# Substitutions in an antibody Fv against an ACT domain-containing protein

The target, an ACT domain-containing protein from Methylococcales (possibly a single domain of it): MRLPIIITASSNDHLLNNIMQFFLTQKVHISNVTLHTASDATATLLLSVHITDIQQLESLLEKALHLTGIINATRKK

The starting Fv: VH: EVQLVQSGAEVKKPGESLKISCKGSGYNFAYYNVGWVRQMPGKGLEWMGFILPFVSFTNYAPSFQGQVTISADKSISTAYLQWSSLKASDTAMYYCARDIGLDFDTALESWGQGTLVTVSS VL: DIQMTQSPSSLSASVGDRVTITCRASQSIEDDLAWYQQKPGKAPKLLIYAASTLQSGVPSRFSGSGSGTDFTLTISSLQPEDFATYYCQQYYGEPQTFGQGTKVEIK

Predicted structure:
Amino acid sequence: MRLPIIITASSNDHLLNNIMQFFLTQKVHISNVTLHTASDATATLLLSVHITDIQQLESLLEKALHLTGIINATRKK
Amino acid sequence: EVQLVQSGAEVKKPGESLKISCKGSGYNFAYYNVGWVRQMPGKGLEWMGFILPFVSFTNYAPSFQGQVTISADKSISTAYLQWSSLKASDTAMYYCARDIGLDFDTALESWGQGTLVTVSS
Amino acid sequence: DIQMTQSPSSLSASVGDRVTITCRASQSIEDDLAWYQQKPGKAPKLLIYAASTLQSGVPSRFSGSGSGTDFTLTISSLQPEDFATYYCQQYYGEPQTFGQGTKVEIK
């Protein structure tokens, strides 16, 4: 199933690269990727992930919140 | 102004290698997907895949996986499409395009002018 | 893979006509659909994204509708510069896929 994911973080290149590398190492299929920046020095990374186990994804989002500079990591409702 | 400028037309023989380029300007190159689209003579459009240059993340359509390589060099704002061994069936127009980058919308907003690749013996 | 089927594959119309082109997805793509216009020898041009959102700079005679599996591009009053080939594209899943195209010709 395709699940849209929203990650909000501090806007810097190192952090955004770390976020992408985290998801790539989790071996989930990522399809749509967009990046938005805001005037308050935050960035939003919008991912579409394809997964068969929603509870695995919820565990991955919880782990993502422990990355330095992450403000929020959620599924889009 | 967002611009994508592609390398010039190529005439090649089967078995030769080729790397064509797509240089982006007027935006932050690393943060937008660059997609590649093939159009065979007289045919429709085919999505080949994309790269997000920031992390060199690539996805390929299954029919192109292992057939081409998509890459980018952020330092010169350039994406590449590459063949190690061309076939006559690779004769086509190749477009690069940058996505629109709004929310989850990855529609292809800005297009390069195209690179015509002709492969014939 | 999500298949996109356009209808018709070609049509002939006169300036001032209302033109309707349809696109059907093999499974729900929500509203992740774009429409492109392509003239001979030129790159495609984005007309509509998110099924119904008109791209900046595109004339208001172009409109898009639909969601799920059935989508429509409408040109309310065809102009001479609108004779082209039109493509739909889904970007819901990967691979992203285009319809086969609809050629709009002058009658």

The site spans strand residues, including Arg2, Pro4, His29 to Thr37, Leu46 and His50, helical residues Asp13, Leu16, Asn17 and Met20, and loop residues Ser11, Asn12 and Lys76. Binder residues are marked HC (heavy chain) or LC (light chain), and unmarked residues belong to the target. Numbering is sequential along each chain.

All structures and binding effects here are predicted, not measured. Each mutant is made from, and compared with, the best design so far. Initially that is the starting Fv, which cannot be placed reliably on the target.

## HC Asp105Glu and LC Glu94Arg

Problem: Is the binder with HC Asp105Glu and LC Glu94Arg predicted to be weaker or stronger?

Solution: Weaker, in the prediction. An acid lengthens in CDR-H3 and a charge reverses in CDR-L3, but placement remains uncertain, so no contacts explain the loss. The starting design stays.

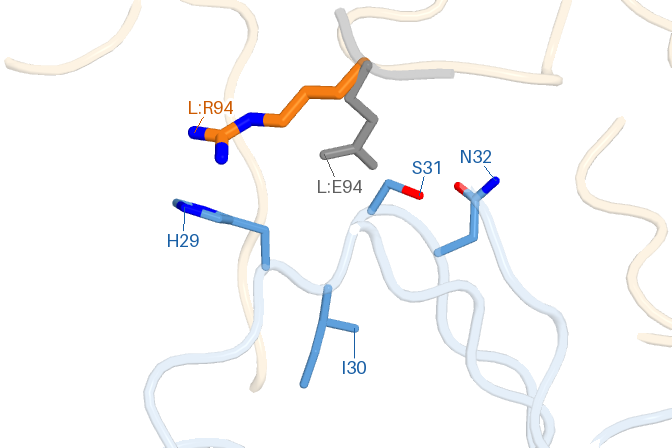
LC Glu94Arg near His29 to Asn32, with the old side chain gray, the new one orange and target residues blue. Each close-up shows one of several predicted models, with close polar atoms joined by dashes; the text follows the consensus of the predictions, so the two can differ.

## HC Phe57Val and HC Asp103Met

Problem: With HC Phe57Val and HC Asp103Met, is predicted binding tightened or loosened?

Solution: Loosened, by the look of the model. CDR-H2 loses a ring and CDR-H3 a charge, again without a trustworthy complex to interpret. Both are discarded.

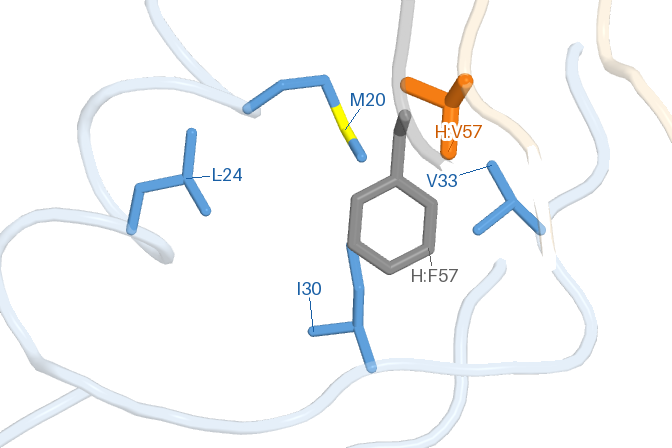
HC Phe57Val near Met20, Leu24, Ile30 and Val33.

## HC Phe57Ile and HC Phe104Thr

Problem: Are HC Phe57Ile and HC Phe104Thr a predicted help, a hindrance, or neither?

Solution: A predicted hindrance. Replacing two rings with smaller, branched side chains may cost useful hydrophobic surface, though no reliable contacts confirm this. Neither is kept.

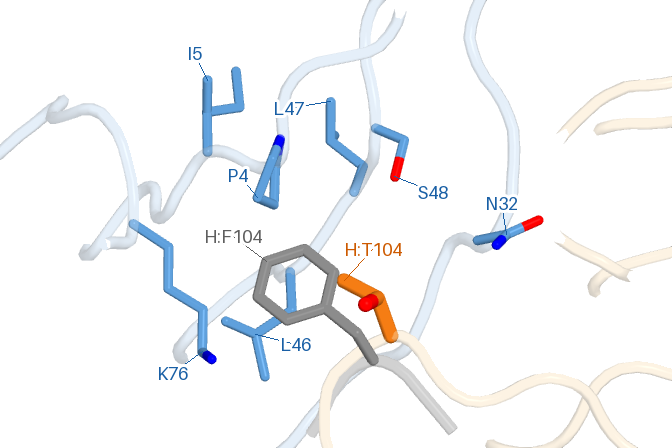
HC Phe104Thr near Pro4, Leu46, Leu47 and Lys76.

## HC Phe50Tyr and HC Phe57Ile

Problem: Does the modelled mutant with HC Phe50Tyr and HC Phe57Ile hold the target as well as before?

Solution: No, it is predicted to hold less well. CDR-H2 gains a hydroxyl and loses a ring, and the complex remains unresolved. Every mutant so far lacking HC Phe57 fares worse, but each carries another substitution. The starting design stays.

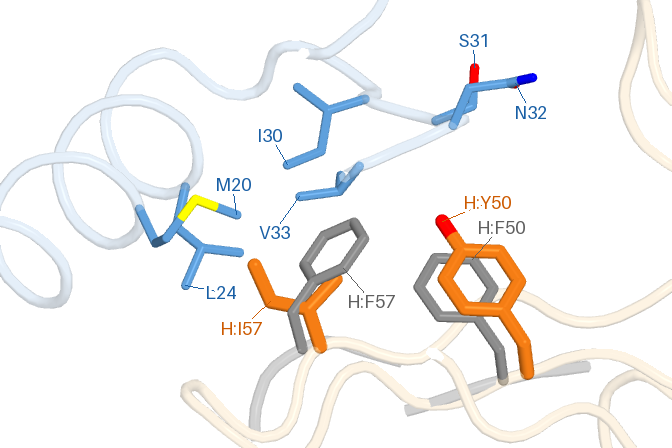
HC Phe50Tyr and HC Phe57Ile near Met20 and Ile30 to Val33.

## HC Thr106Pro and LC Pro95Tyr

Problem: Would one expect weaker binding with HC Thr106Pro and LC Pro95Tyr?

Solution: No, far better binding is expected, and a well-defined complex emerges. HC Pro106 in CDR-H3 rests against Asn32, and LC Tyr95 in CDR-L3 against His29. Proline restricts the backbone, so adding one and removing another may shape both loops to suit this strand. Their contributions cannot be separated, and both enter the best design so far.

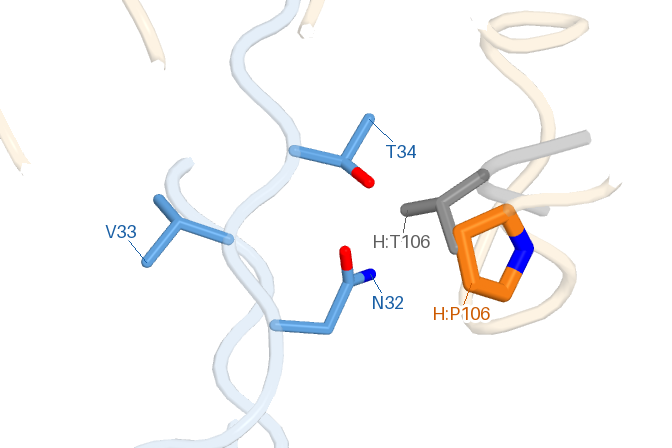
HC Thr106Pro near Asn32, Val33 and Thr34.

## HC Asn33Gln

Problem: Weaker or stronger in the model: the binder with HC Asn33Gln?

Solution: Neither; predicted binding is about the same. Both amides at this CDR-H1 position hydrogen-bond to Asn32 and the Val33 backbone, suggesting room for the extra methylene. HC Asn33 stays.

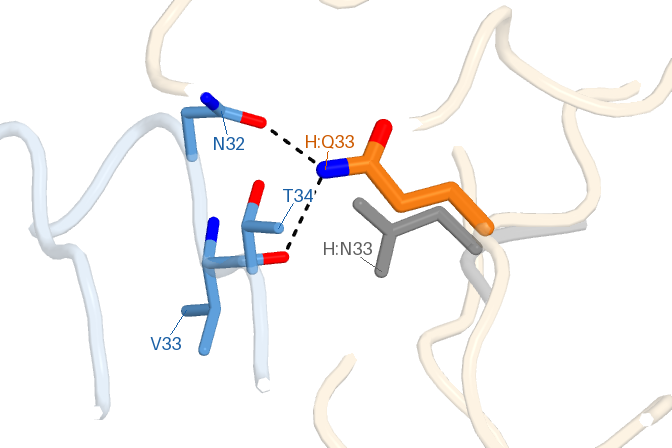
HC Asn33Gln near Asn32, Val33 and Thr34.

## HC Pro106Gln and LC Tyr95Pro

Problem: Do HC Pro106Gln and LC Tyr95Pro tighten or loosen computed binding?

Solution: They loosen it greatly in the model. HC Gln106 still touches Asn32, adding a hydrogen bond there and contact with Thr34, but LC Pro95 loses His29. The binder shifts, gaining contacts such as HC Val55 with Leu16 while losing others, including the bond from HC Asn33 to Asn32. The earlier pair may set the docking geometry, and it stays.

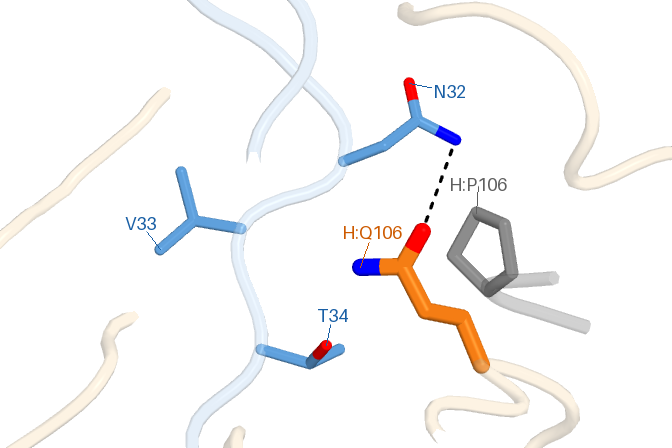
HC Pro106Gln near Asn32, Val33 and Thr34.

## HC Leu102Asn and HC Pro106Tyr

Problem: What is the predicted verdict on HC Leu102Asn with HC Pro106Tyr: help, hindrance or neither?

Solution: A hindrance, as computed. HC position 102 only grazes Thr34 either way. HC Tyr106 keeps the Asn32 contact and hydrogen-bonds to Thr34, and LC Gln96 gains a bond to Asn32. However, the bonds from HC Asn33 to Asn32 and the LC Glu94 backbone to His29 disappear, so the new bonds may not repay the old. Both substitutions are dropped.

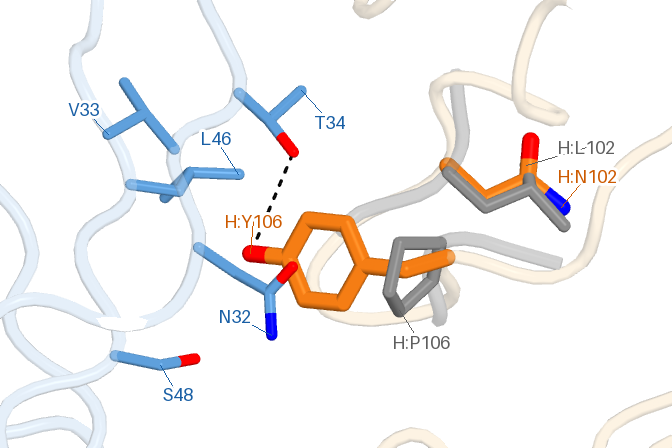
HC Leu102Asn and HC Pro106Tyr near Asn32, Thr34 and Leu46.

## HC Asp103Gly

Problem: Is the HC Asp103Gly mutant predicted to hold on as well as before?

Solution: Yes, about as well in the model. The aspartate's hydrogen bond to His36 and contact with Leu46 give way to a bond from the glycine backbone to Thr34, perhaps an even trade. HC Asp103 stays.

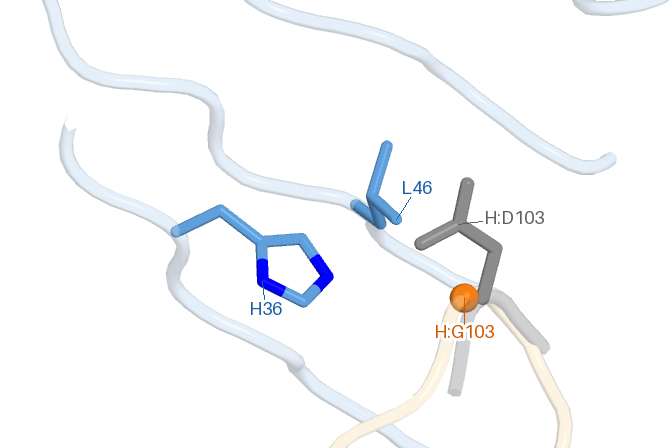
HC Asp103Gly near His36 and Leu46.

## HC Phe57Tyr and LC Glu30Gln

Problem: Would one anticipate poorer binding with HC Phe57Tyr and LC Glu30Gln?

Solution: Yes, weaker binding is predicted. HC Tyr57 keeps the ring's contacts with Met20, Leu24, Ile30 and Val33 and adds a hydrogen bond to the Ile30 backbone. In CDR-L1, the salt bridge from LC Glu30 to Arg2 fades to a faint contact. The lost charge pair is a plausible cause, though not isolated. Neither substitution is kept.

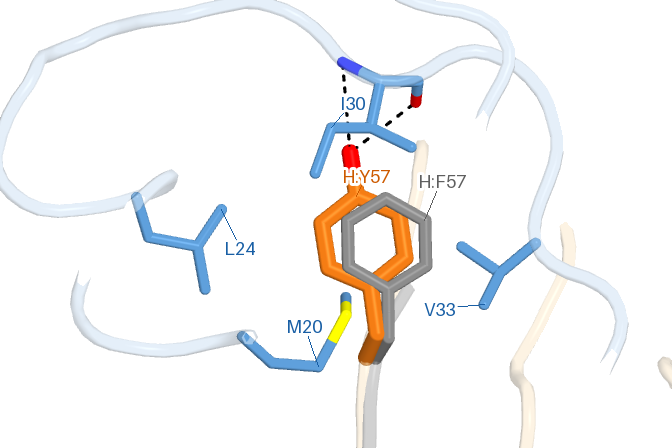
HC Phe57Tyr near Met20, Leu24, Ile30 and Val33.

## HC Asp103Leu

Problem: Is predicted binding weaker or stronger with HC Asp103Leu?

Solution: Weaker, as modelled. Leucine lies against Thr34, Thr44, Leu45 and Leu46 and bonds to Thr34 through its backbone, but loses His36. Hydrogen bonds from HC Asn33 to Asn32 and HC Asn59 to His29 also vanish. Since glycine is tolerated, disruptive hydrophobic bulk seems a likelier cause than the missing acid. HC Asp103 stays.

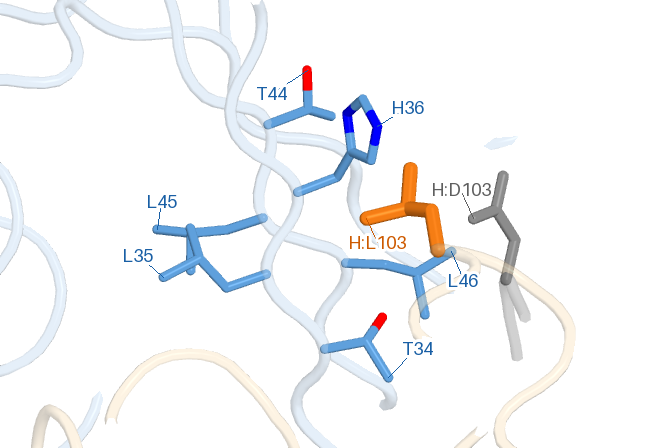
HC Asp103Leu near Thr34, His36, Thr44 and Leu46.

## LC Tyr91His and LC Glu94Arg

Problem: With LC Tyr91His and LC Glu94Arg, does the modelled grip tighten or loosen?

Solution: It tightens, according to the prediction. LC His91 brushes Arg2, where tyrosine makes no lasting contact. LC Arg94, like glutamate, lies against His29 and His50 with a backbone bond to His29. Farther away, HC Val55 reaches Leu16 and framework residue HC Lys74 forms a salt bridge with Asp13, suggesting better overall seating. LC Glu94Arg appears in an earlier losing pair, so context may matter. Both join the best design so far.

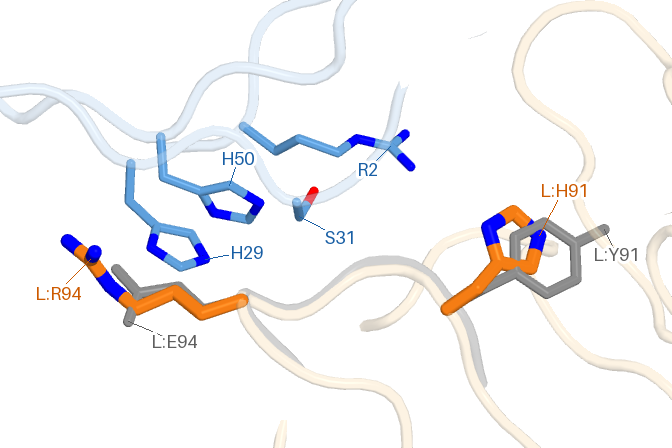
LC Tyr91His and LC Glu94Arg near Arg2, His29, Ser31 and His50.

## HC Asn59Tyr and LC Arg94Leu

Problem: Should HC Asn59Tyr and LC Arg94Leu be expected to help, hinder or do neither?

Solution: They hinder predicted binding severely, and the binder can no longer be placed with confidence. HC Asn59 in CDR-H2 normally hydrogen-bonds to His29 and the Ser31 backbone, while LC Arg94 also engages His29. A bulky ring and a nonpolar chain may suit this polar patch poorly. Both are rejected.

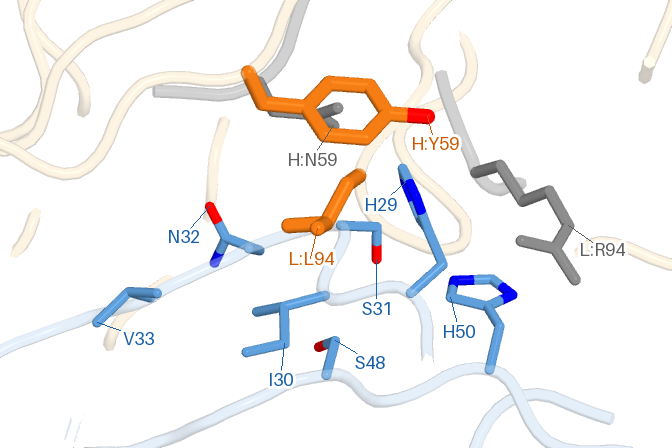
HC Asn59Tyr and LC Arg94Leu, laid onto the earlier design's pose, near His29, Ser31 and His50.

## HC Phe54Gly

Problem: Does the HC Phe54Gly mutant keep its predicted hold on the target?

Solution: Yes, roughly unchanged in the model. The CDR-H2 ring touches Asp13, Leu16 and Leu35, whereas glycine merely skims Asn17 and Leu35. HC Val55 loses Asn17, but HC Tyr31 gains a hydrogen bond to Thr37. Either the ring alone adds little or this rearrangement compensates. HC Phe54 stays.

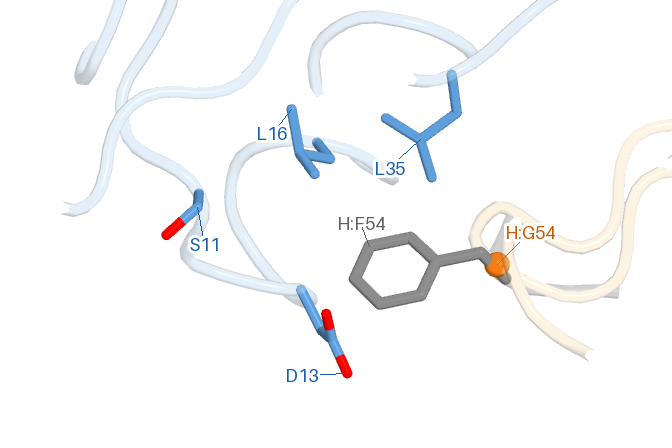
HC Phe54Gly near Ser11, Asp13, Leu16 and Leu35.

## HC Val55His and LC Tyr95Phe

Problem: Would one expect HC Val55His with LC Tyr95Phe to bind less well?

Solution: Yes, far weaker binding is expected. HC His55 still meets Leu16, Asn17 and Met20, LC Phe95 still meets His29, and only the HC Phe57 contact with Leu24 is lost. The contacts do not explain so large a drop. Both substitutions are discarded.

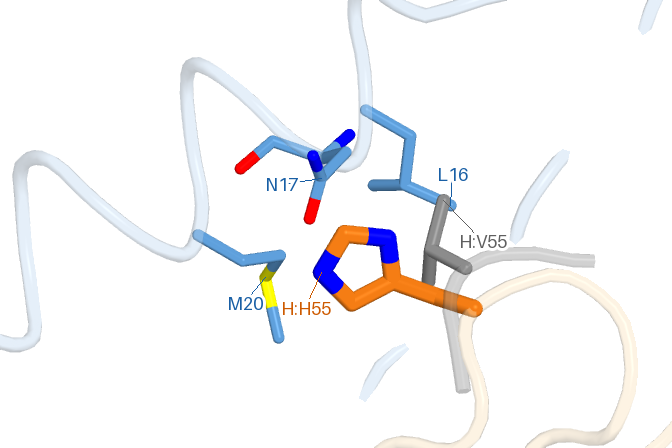
HC Val55His near Leu16, Asn17 and Met20.

## HC Phe54Tyr

Problem: Weaker or stronger, as computed: the binder with HC Phe54Tyr?

Solution: Stronger, in the prediction. The ring retains Asp13, Leu16 and Leu35, and tyrosine adds a hydrogen bond to the Ser11 backbone. Backbone bonds also form from HC Val55 to Asn17 and HC Leu102 to Thr34. With glycine and phenylalanine about equal, the hydroxyl probably supplies the advantage. This mutant becomes the best design so far.

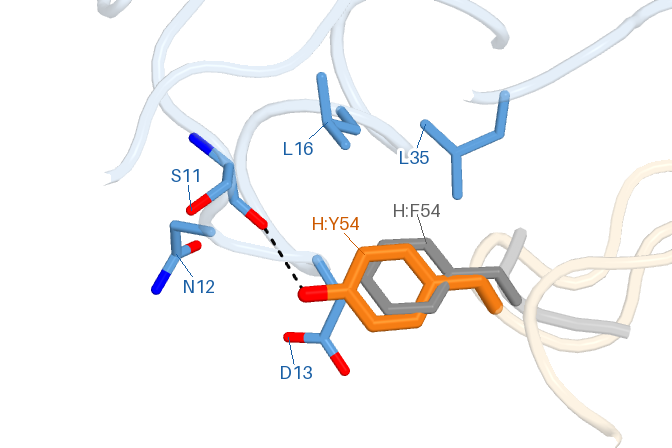
HC Phe54Tyr near Ser11, Asp13, Leu16 and Leu35.

## HC Asp103Val and LC Gly93Lys

Problem: Is predicted binding tightened or loosened by HC Asp103Val and LC Gly93Lys?

Solution: Greatly loosened in the model, which no longer yields a dependable complex. Valine cannot reproduce the side-chain hydrogen bond to His36 and, like leucine, adds hydrophobic bulk. Lysine may crowd Ser31 and His50, which LC Gly93 only just reaches. Either could be responsible, and neither is kept.

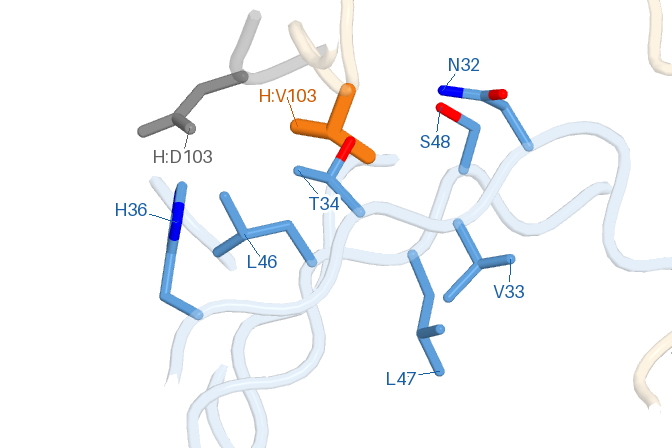
HC Asp103Val, laid onto the earlier design's pose, near Thr34, His36 and Leu46.

## HC Tyr31Arg and HC Phe104Gln

Problem: Help, hindrance or neither: what is predicted for HC Tyr31Arg with HC Phe104Gln?

Solution: A predicted hindrance. In CDR-H1, HC Arg31 trades ring contacts with Leu35 and Thr37 for a hydrogen bond to Thr37. HC Gln104 keeps Leu46 and bonds to Lys76 but gives up Pro4 and Leu47. HC Leu102 also loses its bond to Thr34, and HC Pro106 its contact with Asn32. Polar bonds apparently cannot replace both rings, so neither substitution is kept.

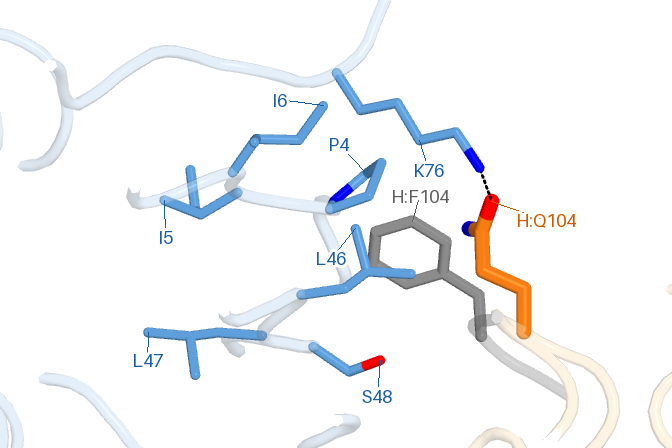
HC Phe104Gln near Pro4, Leu46, Leu47 and Lys76.

## What the target wants

The best design overall carries HC Phe54Tyr, HC Thr106Pro, LC Tyr91His, LC Glu94Arg and LC Pro95Tyr. It has a confidently modelled interface and far better predicted binding than the start.

Its sequence: VH: EVQLVQSGAEVKKPGESLKISCKGSGYNFAYYNVGWVRQMPGKGLEWMGFILPYVSFTNYAPSFQGQVTISADKSISTAYLQWSSLKASDTAMYYCARDIGLDFDPALESWGQGTLVTVSS VL: DIQMTQSPSSLSASVGDRVTITCRASQSIEDDLAWYQQKPGKAPKLLIYAASTLQSGVPSRFSGSGSGTDFTLTISSLQPEDFATYYCQQHYGRYQTFGQGTKVEIK

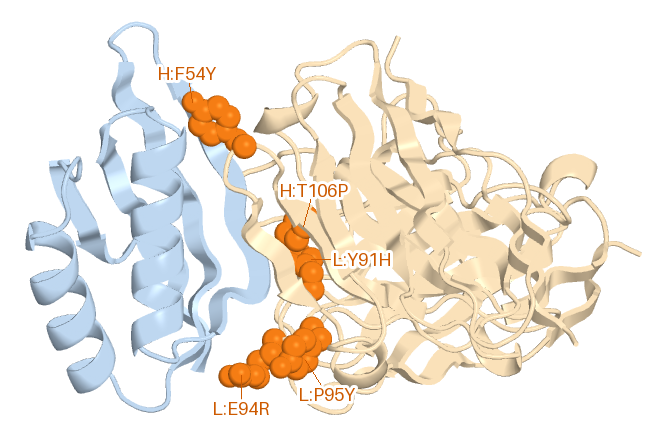
The final complex, with the target pale blue, the binder pale orange and side chains that differ from the start as orange spheres.

Along the strand from His29 to Thr34, the predictions favor amides at HC positions 33 and 59, with HC Pro106 against Asn32 and LC Tyr95 and LC Arg94 against His29. They favor rings over hydrophobic patches: HC Phe57 on Met20, Ile30 and Val33, HC Phe104 on Pro4, Leu46 and Leu47, and HC Tyr31 on Leu35. At the helix, HC Val55 fits against Leu16 and Met20, and HC Tyr54 adds a hydrogen bond to the neighboring loop. Opposite charges complete the interface, with LC Glu30 and LC Asp32 at Arg2 and HC Lys74 at Asp13.

The predictions argue against hydrophobic bulk at HC position 103, where aspartate or glycine serves, and against trading established ring contacts or salt bridges for new hydrogen bonds. Most of these preferences rest on paired substitutions, and the clearest individual evidence concerns HC positions 33, 54 and 103.